The starting design is a 114-residue nanobody directed at a snake toxin/toxin-like domain-containing protein from Elopomorpha, possibly a single domain of it.

Target sequence: MGSFTLTLSVLVISCYVAQALKCYHCPFNTTCDPPEVMECGYLETWCIRIAIHSMNVGGTIQRCAKEAECSGEKHLPQLVEKHCCDTDLCN

Starting design: QVQLVESGGGLVQAGGSLRLSCAASGSTSEILVMGWYRQAPGKQRELVAAIIINGNIIYADSVKGRFTLSRDNAKNTVYLQMNSLKPEDTAVYYCNVFRFNAYWGQGTQVTVSS

A model of the two together, with the target as the first chain:
Amino acid sequence: MGSFTLTLSVLVISCYVAQALKCYHCPFNTTCDPPEVMECGYLETWCIRIAIHSMNVGGTIQRCAKEAECSGEKHLPQLVEKHCCDTDLCN
Amino acid sequence: QVQLVESGGGLVQAGGSLRLSCAASGSTSEILVMGWYRQAPGKQRELVAAIIINGNIIYADSVKGRFTLSRDNAKNTVYLQMNSLKPEDTAVYYCNVFRFNAYWGQGTQVTVSS
């Protein structure tokens, strides 16, 4: 009984410490007021916000993102802004 | 991981027409924006036309009424029909695809002679 109880306690502590990143979630061309909160999945260590700049036909998207979605290309087209961050609800 | 194949550029007399195409392949899920930019010598690259994931199309004011952007969703291909071409339309035309990063074509020259 003591050995079983000890192993359960260790597993619970380990799970409790490893919390997933939380990001706002808003699909493109949707009014999100307020946006929903989503827990990120495996390897999604970033929050991302992408904005398409056009007066009446643009919009934004907010979601969890993987490293490859946030690193890399810096030659963005004029229509697009992209912002990545790695703290809860930072998008 | 998006590959772009551009075609359709060339030399044309003023008043003429050209049709550009750009096919995207590879990791093409969730393309947010797809379209065309152009760059004339000594000028900044400027938007010509783009289609957004919701189907809305944006045109530069200088091409409205003369250029038509269309998309074949099954082929991830956009077409730019350029009518009533003017010498000031002379530029290198670049296909652009945006998912979460931007992908650019190599460019195709369009030259409109007087």

Residues are numbered sequentially along each chain, not by an antibody scheme. The structures are computed rather than measured, as is every verdict on whether a change strengthens, weakens or preserves binding.

The binder's CDR1 rests on target Ile50, Ile52 and Ile61, while CDR2 covers target Phe28, Ile52, Ser54, Val57 and Leu79. In CDR3, Phe98 lies against target Ile50, Leu76, Pro77 and Val80, and Phe100 and Asn101 reach target Glu69, Glu73 and Lys82. The framework adds contacts around target Pro77 and Gln78. This is the first working design, the best so far, on which each mutant is built and against which it is judged.

## Mutant 1

Once Asn54Val, Phe98Glu and Phe100Gly are made, binding is expected to fall sharply. No reliable pose emerges, so contacts cannot apportion the blame. Plausibly, a charged glutamate at 98 is ill suited to the hydrophobic patch that held phenylalanine.

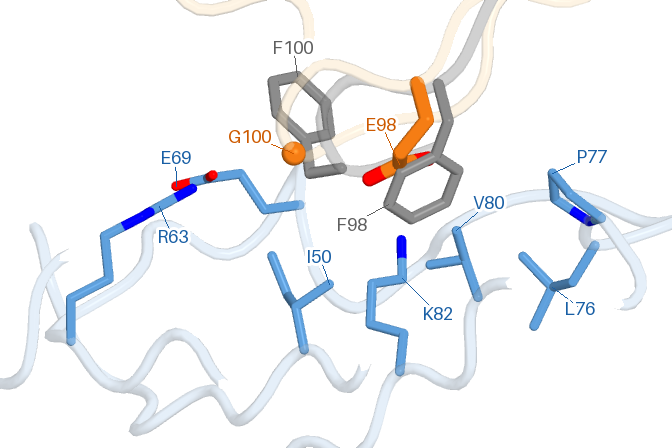
Phe98Glu and Phe100Gly near target Ile50, Glu69, Leu76, Pro77 and Val80, with old side chains gray, new ones orange and target residues blue. In every panel, a dashed line is a polar contact in that particular model; the description keeps to bonds found in a majority of the models.

## Mutant 2

With Phe100Trp, the binder appears to bind just as tightly in the model. The larger ring adds target Ala68 while retaining target Glu69 and the backbone hydrogen bond to target Lys82. Extra bulk here seems to earn nothing.

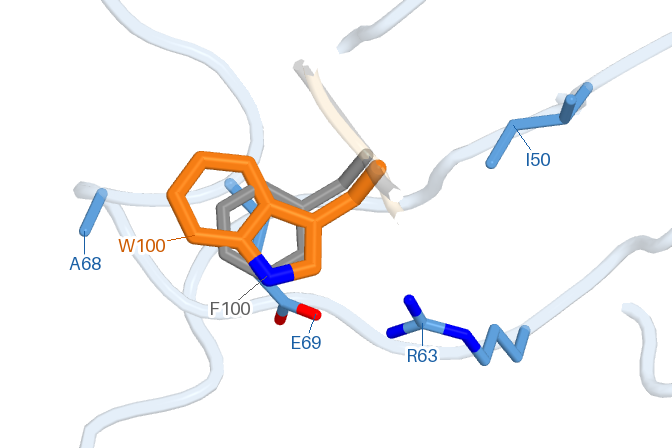
Phe100Trp beside target Ala68 and Glu69.

## Mutant 3

The Asn54Ser, Arg99Tyr, Phe100Trp mutant is predicted to keep the working design's affinity. Ser54 only grazes target Phe28, and position 99 stays marginal to target Ile50. Binder Asn101 loses its hydrogen bond to target Lys82, which suggests that bond is dispensable.

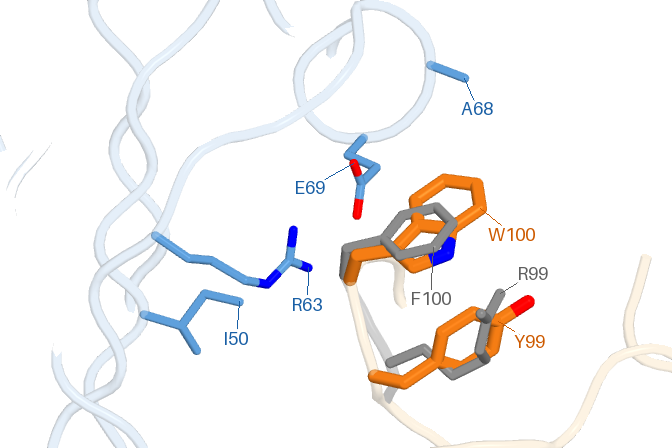
Arg99Tyr and Phe100Trp near target Ile50, Ala68 and Glu69.

## Mutant 4

Under Ile52Val, Ile58Leu and Phe100Met, computed affinity goes down. Met100 preserves the old contacts, but Val52 no longer reaches target Ile52, and Leu58 loses target Val57. The CDR2 side chains remain hydrophobic, so shape may be at issue, though no change is isolated.

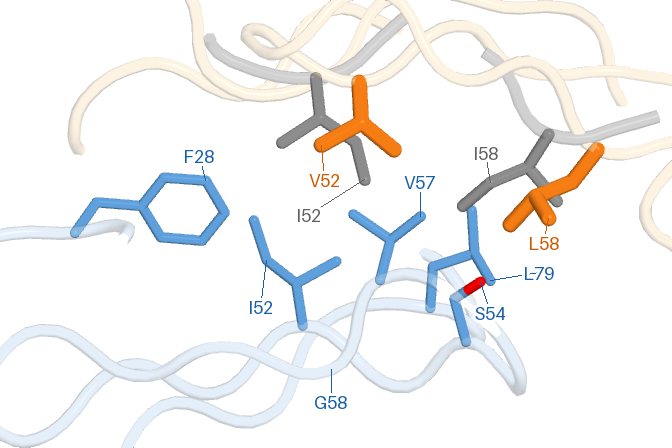
Ile52Val and Ile58Leu facing target Phe28, Ile52, Ser54, Val57 and Leu79.

## Mutant 5

With Asn101Asp in place, binding is expected to stay level. A salt bridge to target Lys82 replaces the hydrogen bond, and contact with target Glu73 disappears. Nearby target glutamates may offset the attraction to the lysine.

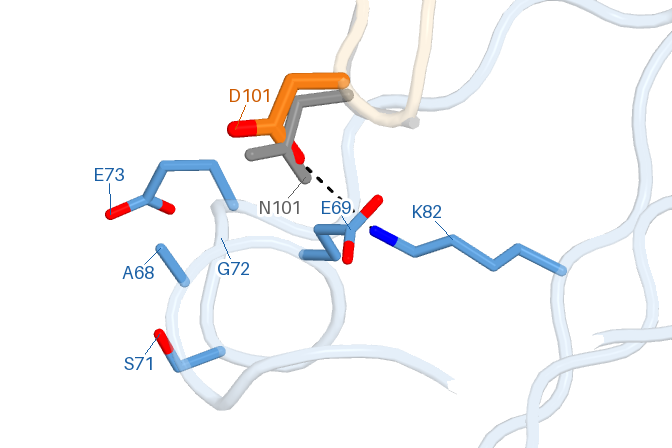
Asn101Asp among target Glu69, Glu73 and Lys82.

## Mutant 6

With Asn101Leu, the modelled complex appears just as tight. Leucine cannot hydrogen-bond through its side chain and only brushes target Glu73, Lys82 and their neighbours. Since amide, acid and hydrocarbon fare alike, this side chain probably contributes little.

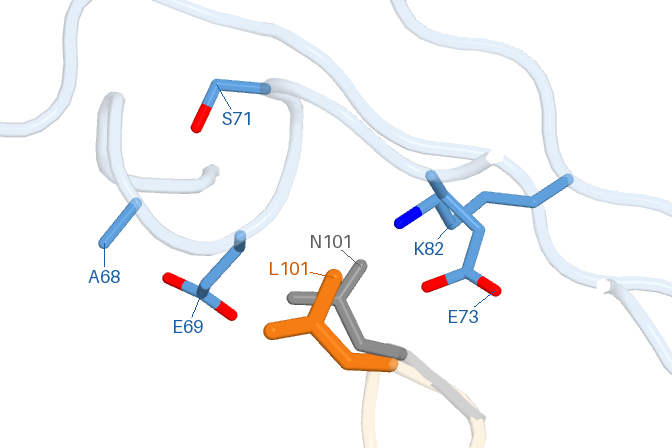
Asn101Leu near target Ala68, Ser71, Glu73 and Lys82.

## Mutant 7

The Asn56His mutant is predicted to retain its affinity. Histidine leans on target Val57 as asparagine did and finds no new partner.

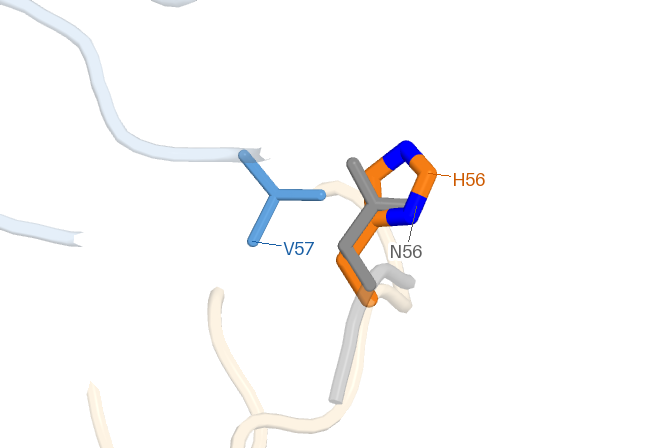
Asn56His beside target Val57.

## Mutant 8

Under Asn54Leu, Asn56Asp and Ile58Thr, predicted affinity drops. Leu54 meets target Phe28 and Asn29, and Asp56 forms hydrogen bonds to target Ser54, Met55 and Asn56. Thr58, however, keeps only target Leu79. The new polar bonds may not repay the lost packing and the cost of stripping water from a charge.

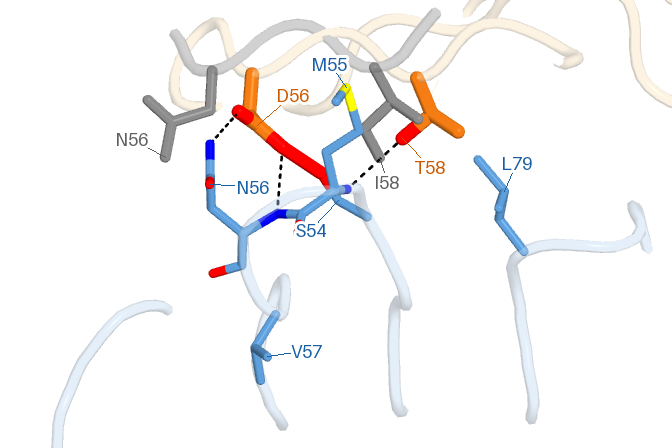
Asn56Asp and Ile58Thr along target Ser54 to Val57 and Leu79.

## Mutant 9

Once Ile52Thr, Asn54Phe and Asn56Ser are introduced, binding is expected to remain level. Thr52 and Ser56 both let go of target Val57, while Phe54 lies against target Phe28 and Asn29. These three CDR2 positions seem to allow some latitude. The starting design remains the working design.

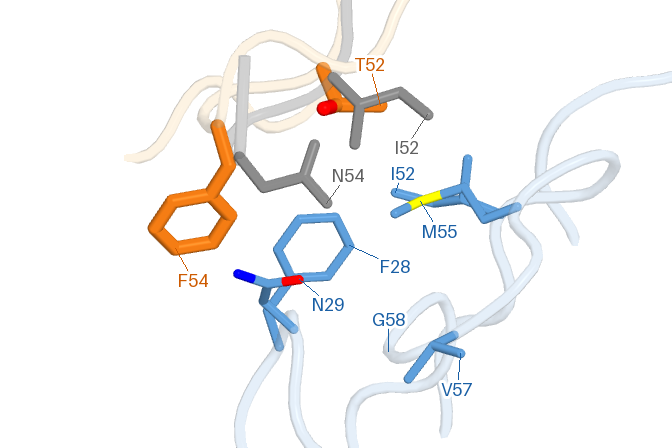
Ile52Thr and Asn54Phe near target Phe28, Asn29, Ile52 and Val57.

## Mutant 10

With Val33Tyr, the binder is predicted to grip the target more tightly. Valine at this CDR1 position touched only target Ile52, whereas tyrosine also reaches target Leu79 and Val80. The ring probably covers hydrophobic surface that the short side chain left unfilled. Tyr33 is carried forward into the working design.

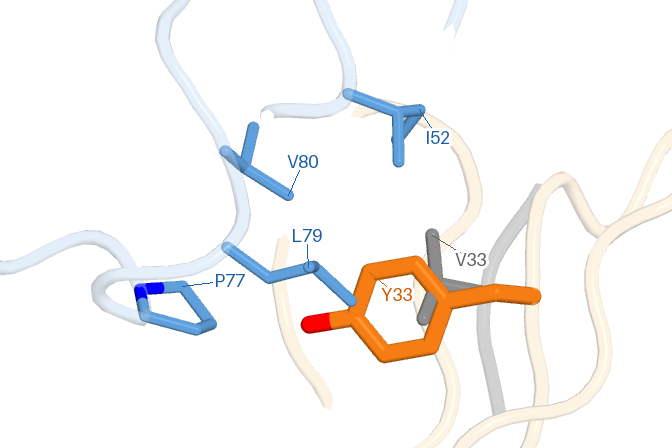
Val33Tyr among target Ile52, Pro77, Leu79 and Val80.

## Mutant 11

The Phe98Glu mutant is predicted to lose much of its affinity. No dependable pose is found, and this time one change is responsible. The likely reason is that a carboxylate gives up its water without finding a partner among target Ile50, Leu76, Pro77 and Val80. This alone could account for Mutant 1.

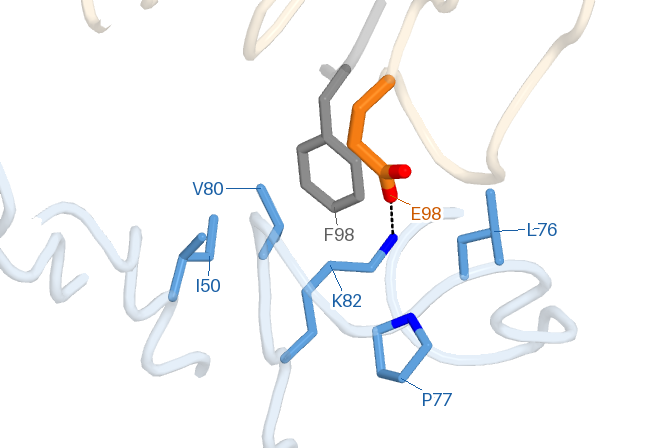
Phe98Glu at target Ile50, Leu76, Pro77 and Val80.

## Mutant 12

Under Leu32Phe, Tyr33Val and Ile58Asn, computed affinity falls steeply. Returning to valine surrenders target Leu79 and Val80, and Phe32 moves from target Ile50 to Ile52 and Ile61. Asn58 hydrogen-bonds to target Ser54 and the Met55 backbone but leaves Val57. Losing the tyrosine probably explains part of the fall.

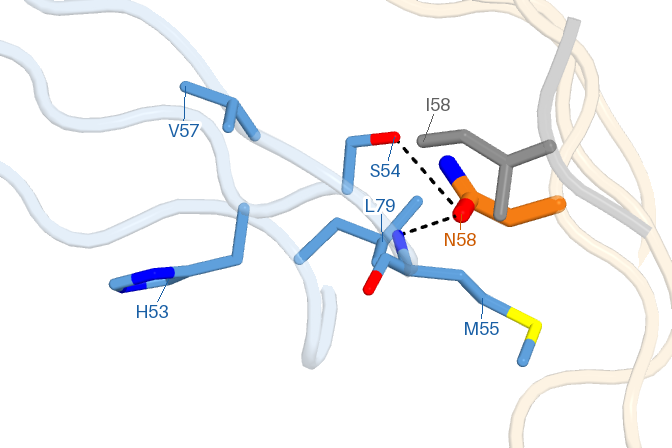
Ile58Asn near target Ser54, Met55, Val57 and Leu79.

## Mutant 13

With Ile58Phe in place, binding is expected to decrease. Isoleucine sat snugly on target Ser54 and Val57, which the ring merely skims, and binder Tyr37 loses a hydrogen bond to the target Leu79 backbone. Hydrophobicity alone seems insufficient here, and isoleucine's branched shape may be what fits.

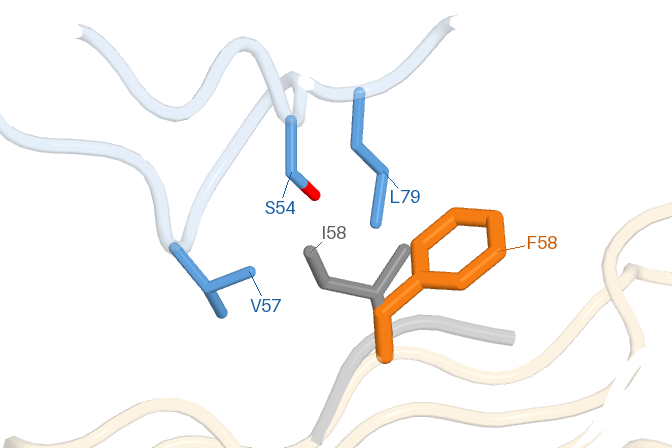
Ile58Phe beside target Ser54, Val57 and Leu79.

## Mutant 14

With Leu32Tyr, Tyr33Val and Ile52Ser, the modelled binder holds far less tightly. The pose shifts, and Tyr32 leaves target Ile50 for Phe28, Ile52 and Ile61. Val33 makes only faint contact, and Ser52 trades its hydrophobic partners for target Ser54. An aromatic ring at 32 apparently does not substitute for one at 33.

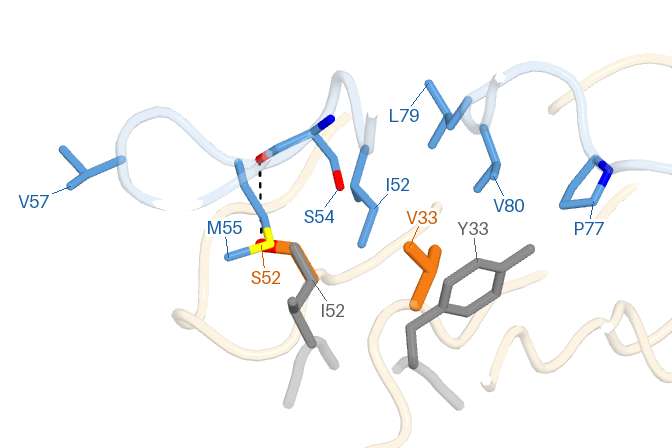
Tyr33Val and Ile52Ser near target Ile52, Ser54, Val57, Leu79 and Val80.

## Mutant 15

The Tyr33Pro, Asn54Gly, Phe100Tyr mutant is predicted to suffer a large loss of affinity. There is no trustworthy pose to inspect. Proline is the likeliest cause, since it removes the ring and constrains the backbone, while positions 54 and 100 have tolerated other changes.

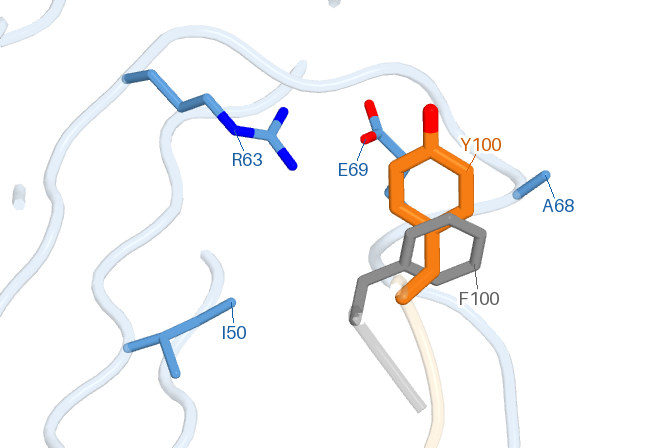
Phe100Tyr, laid onto the working design's pose, near target Ala68 and Glu69.

## Mutant 16

Under Ile52Thr, Phe98Tyr and Phe100Ser, predicted affinity goes up. Tyr98 loses target Leu76 but stays on Ile50, Pro77 and Val80, and adds a hydrogen bond to target Glu73. Ser100 gains one to target Glu69 and preserves the backbone bond to target Lys82. Thr52 retains only target Phe28.

Hydroxyl groups are good donors to carboxylates, so the two CDR3 changes plausibly suit this acidic edge, although neither is tested alone. All three changes enter the working design.

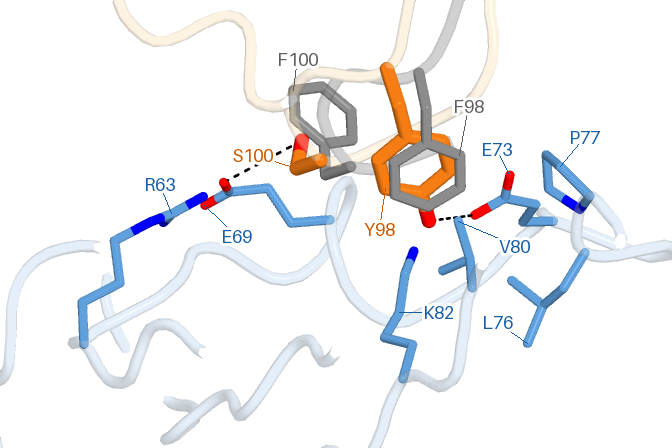
Phe98Tyr and Phe100Ser near target Glu69, Glu73, Pro77, Val80 and Lys82.

## Mutant 17

Once Leu32Arg, Ile53Arg and Ser100Ala are made, binding is expected to weaken greatly. No credible pose is obtained. Leu32 had rested on target Phe28, Ile50 and Ile61, and Ile53 on target Phe28, so two charges probably intrude on nonpolar surface. Alanine also lacks the hydroxyl that bonded to target Glu69.

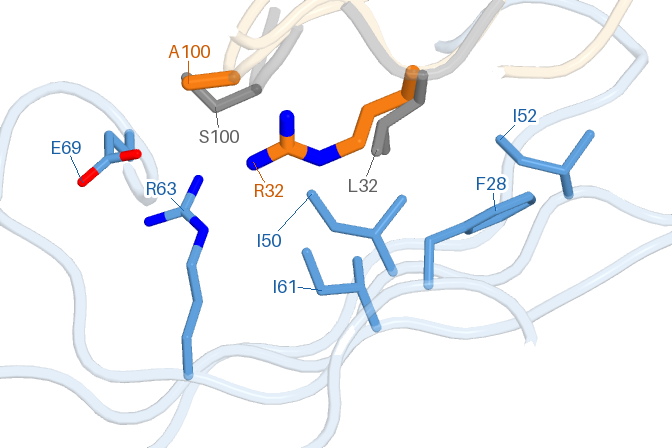
Leu32Arg and Ser100Ala, laid onto the working design's pose, near target Phe28, Ile50, Ile61 and Glu69.

## Mutant 18

With Tyr33Leu, Ile53Val and Tyr98Gln, the binder appears to bind less tightly in the model. Val53 still meets target Phe28, but Leu33 keeps only target Ile52 and Gln98 only target Val80. A new salt bridge from binder Glu30 to target Arg63 does not rescue the mutant. The loss of both rings is the probable cause.

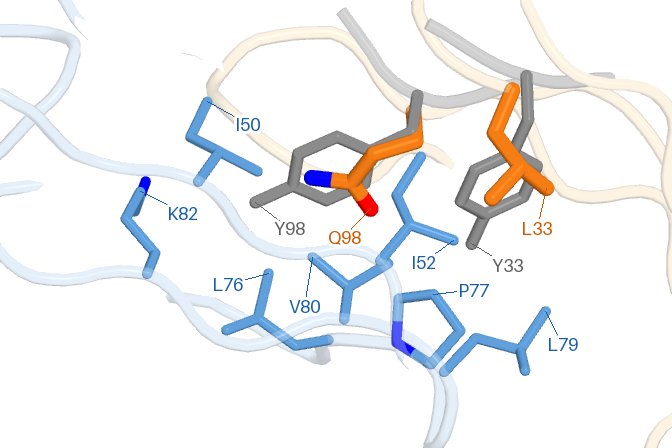
Tyr33Leu and Tyr98Gln facing target Ile50, Ile52, Pro77, Leu79 and Val80.

## What the predictions favor

The best design overall is Mutant 16, carrying Val33Tyr, Ile52Thr, Phe98Tyr and Phe100Ser. It is predicted to bind far better than the starting design, with moderate confidence in its interface.

Final design: QVQLVESGGGLVQAGGSLRLSCAASGSTSEILYMGWYRQAPGKQRELVAAITINGNIIYADSVKGRFTLSRDNAKNTVYLQMNSLKPEDTAVYYCNVYRSNAYWGQGTQVTVSS

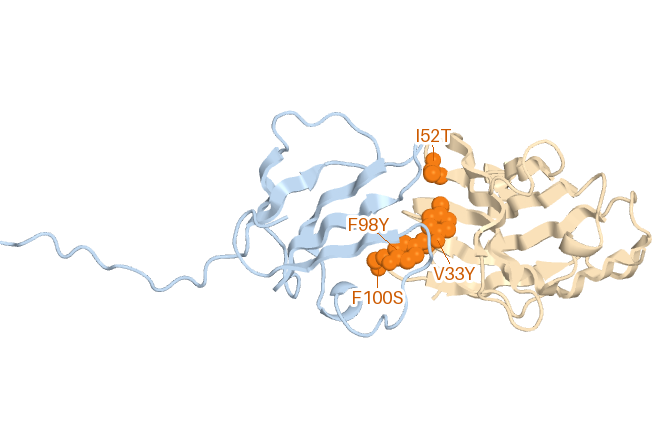
The whole final complex, with the target pale blue, the binder pale orange and the side chains that differ from the start as orange spheres.

The predictions favor aromatic rings at binder positions 33 and 98, covering target Ile50, Ile52, Pro77, Leu79 and Val80. They favor isoleucine at 58, since every mutant replacing it fares worse. Leu32 and Ile53 also seem worth keeping as hydrophobic contacts, though they are changed only alongside other positions.

At the acidic edge, the favored design offers hydroxyls from Tyr98 and Ser100 to target Glu73 and Glu69. Binder positions 54, 56, 99 and 101 look permissive, and 52 accepts threonine.

The predictions argue against charges on the hydrophobic face, most clearly glutamate at 98, against small side chains or proline at 33, and against trading close packing for extra polar bonds.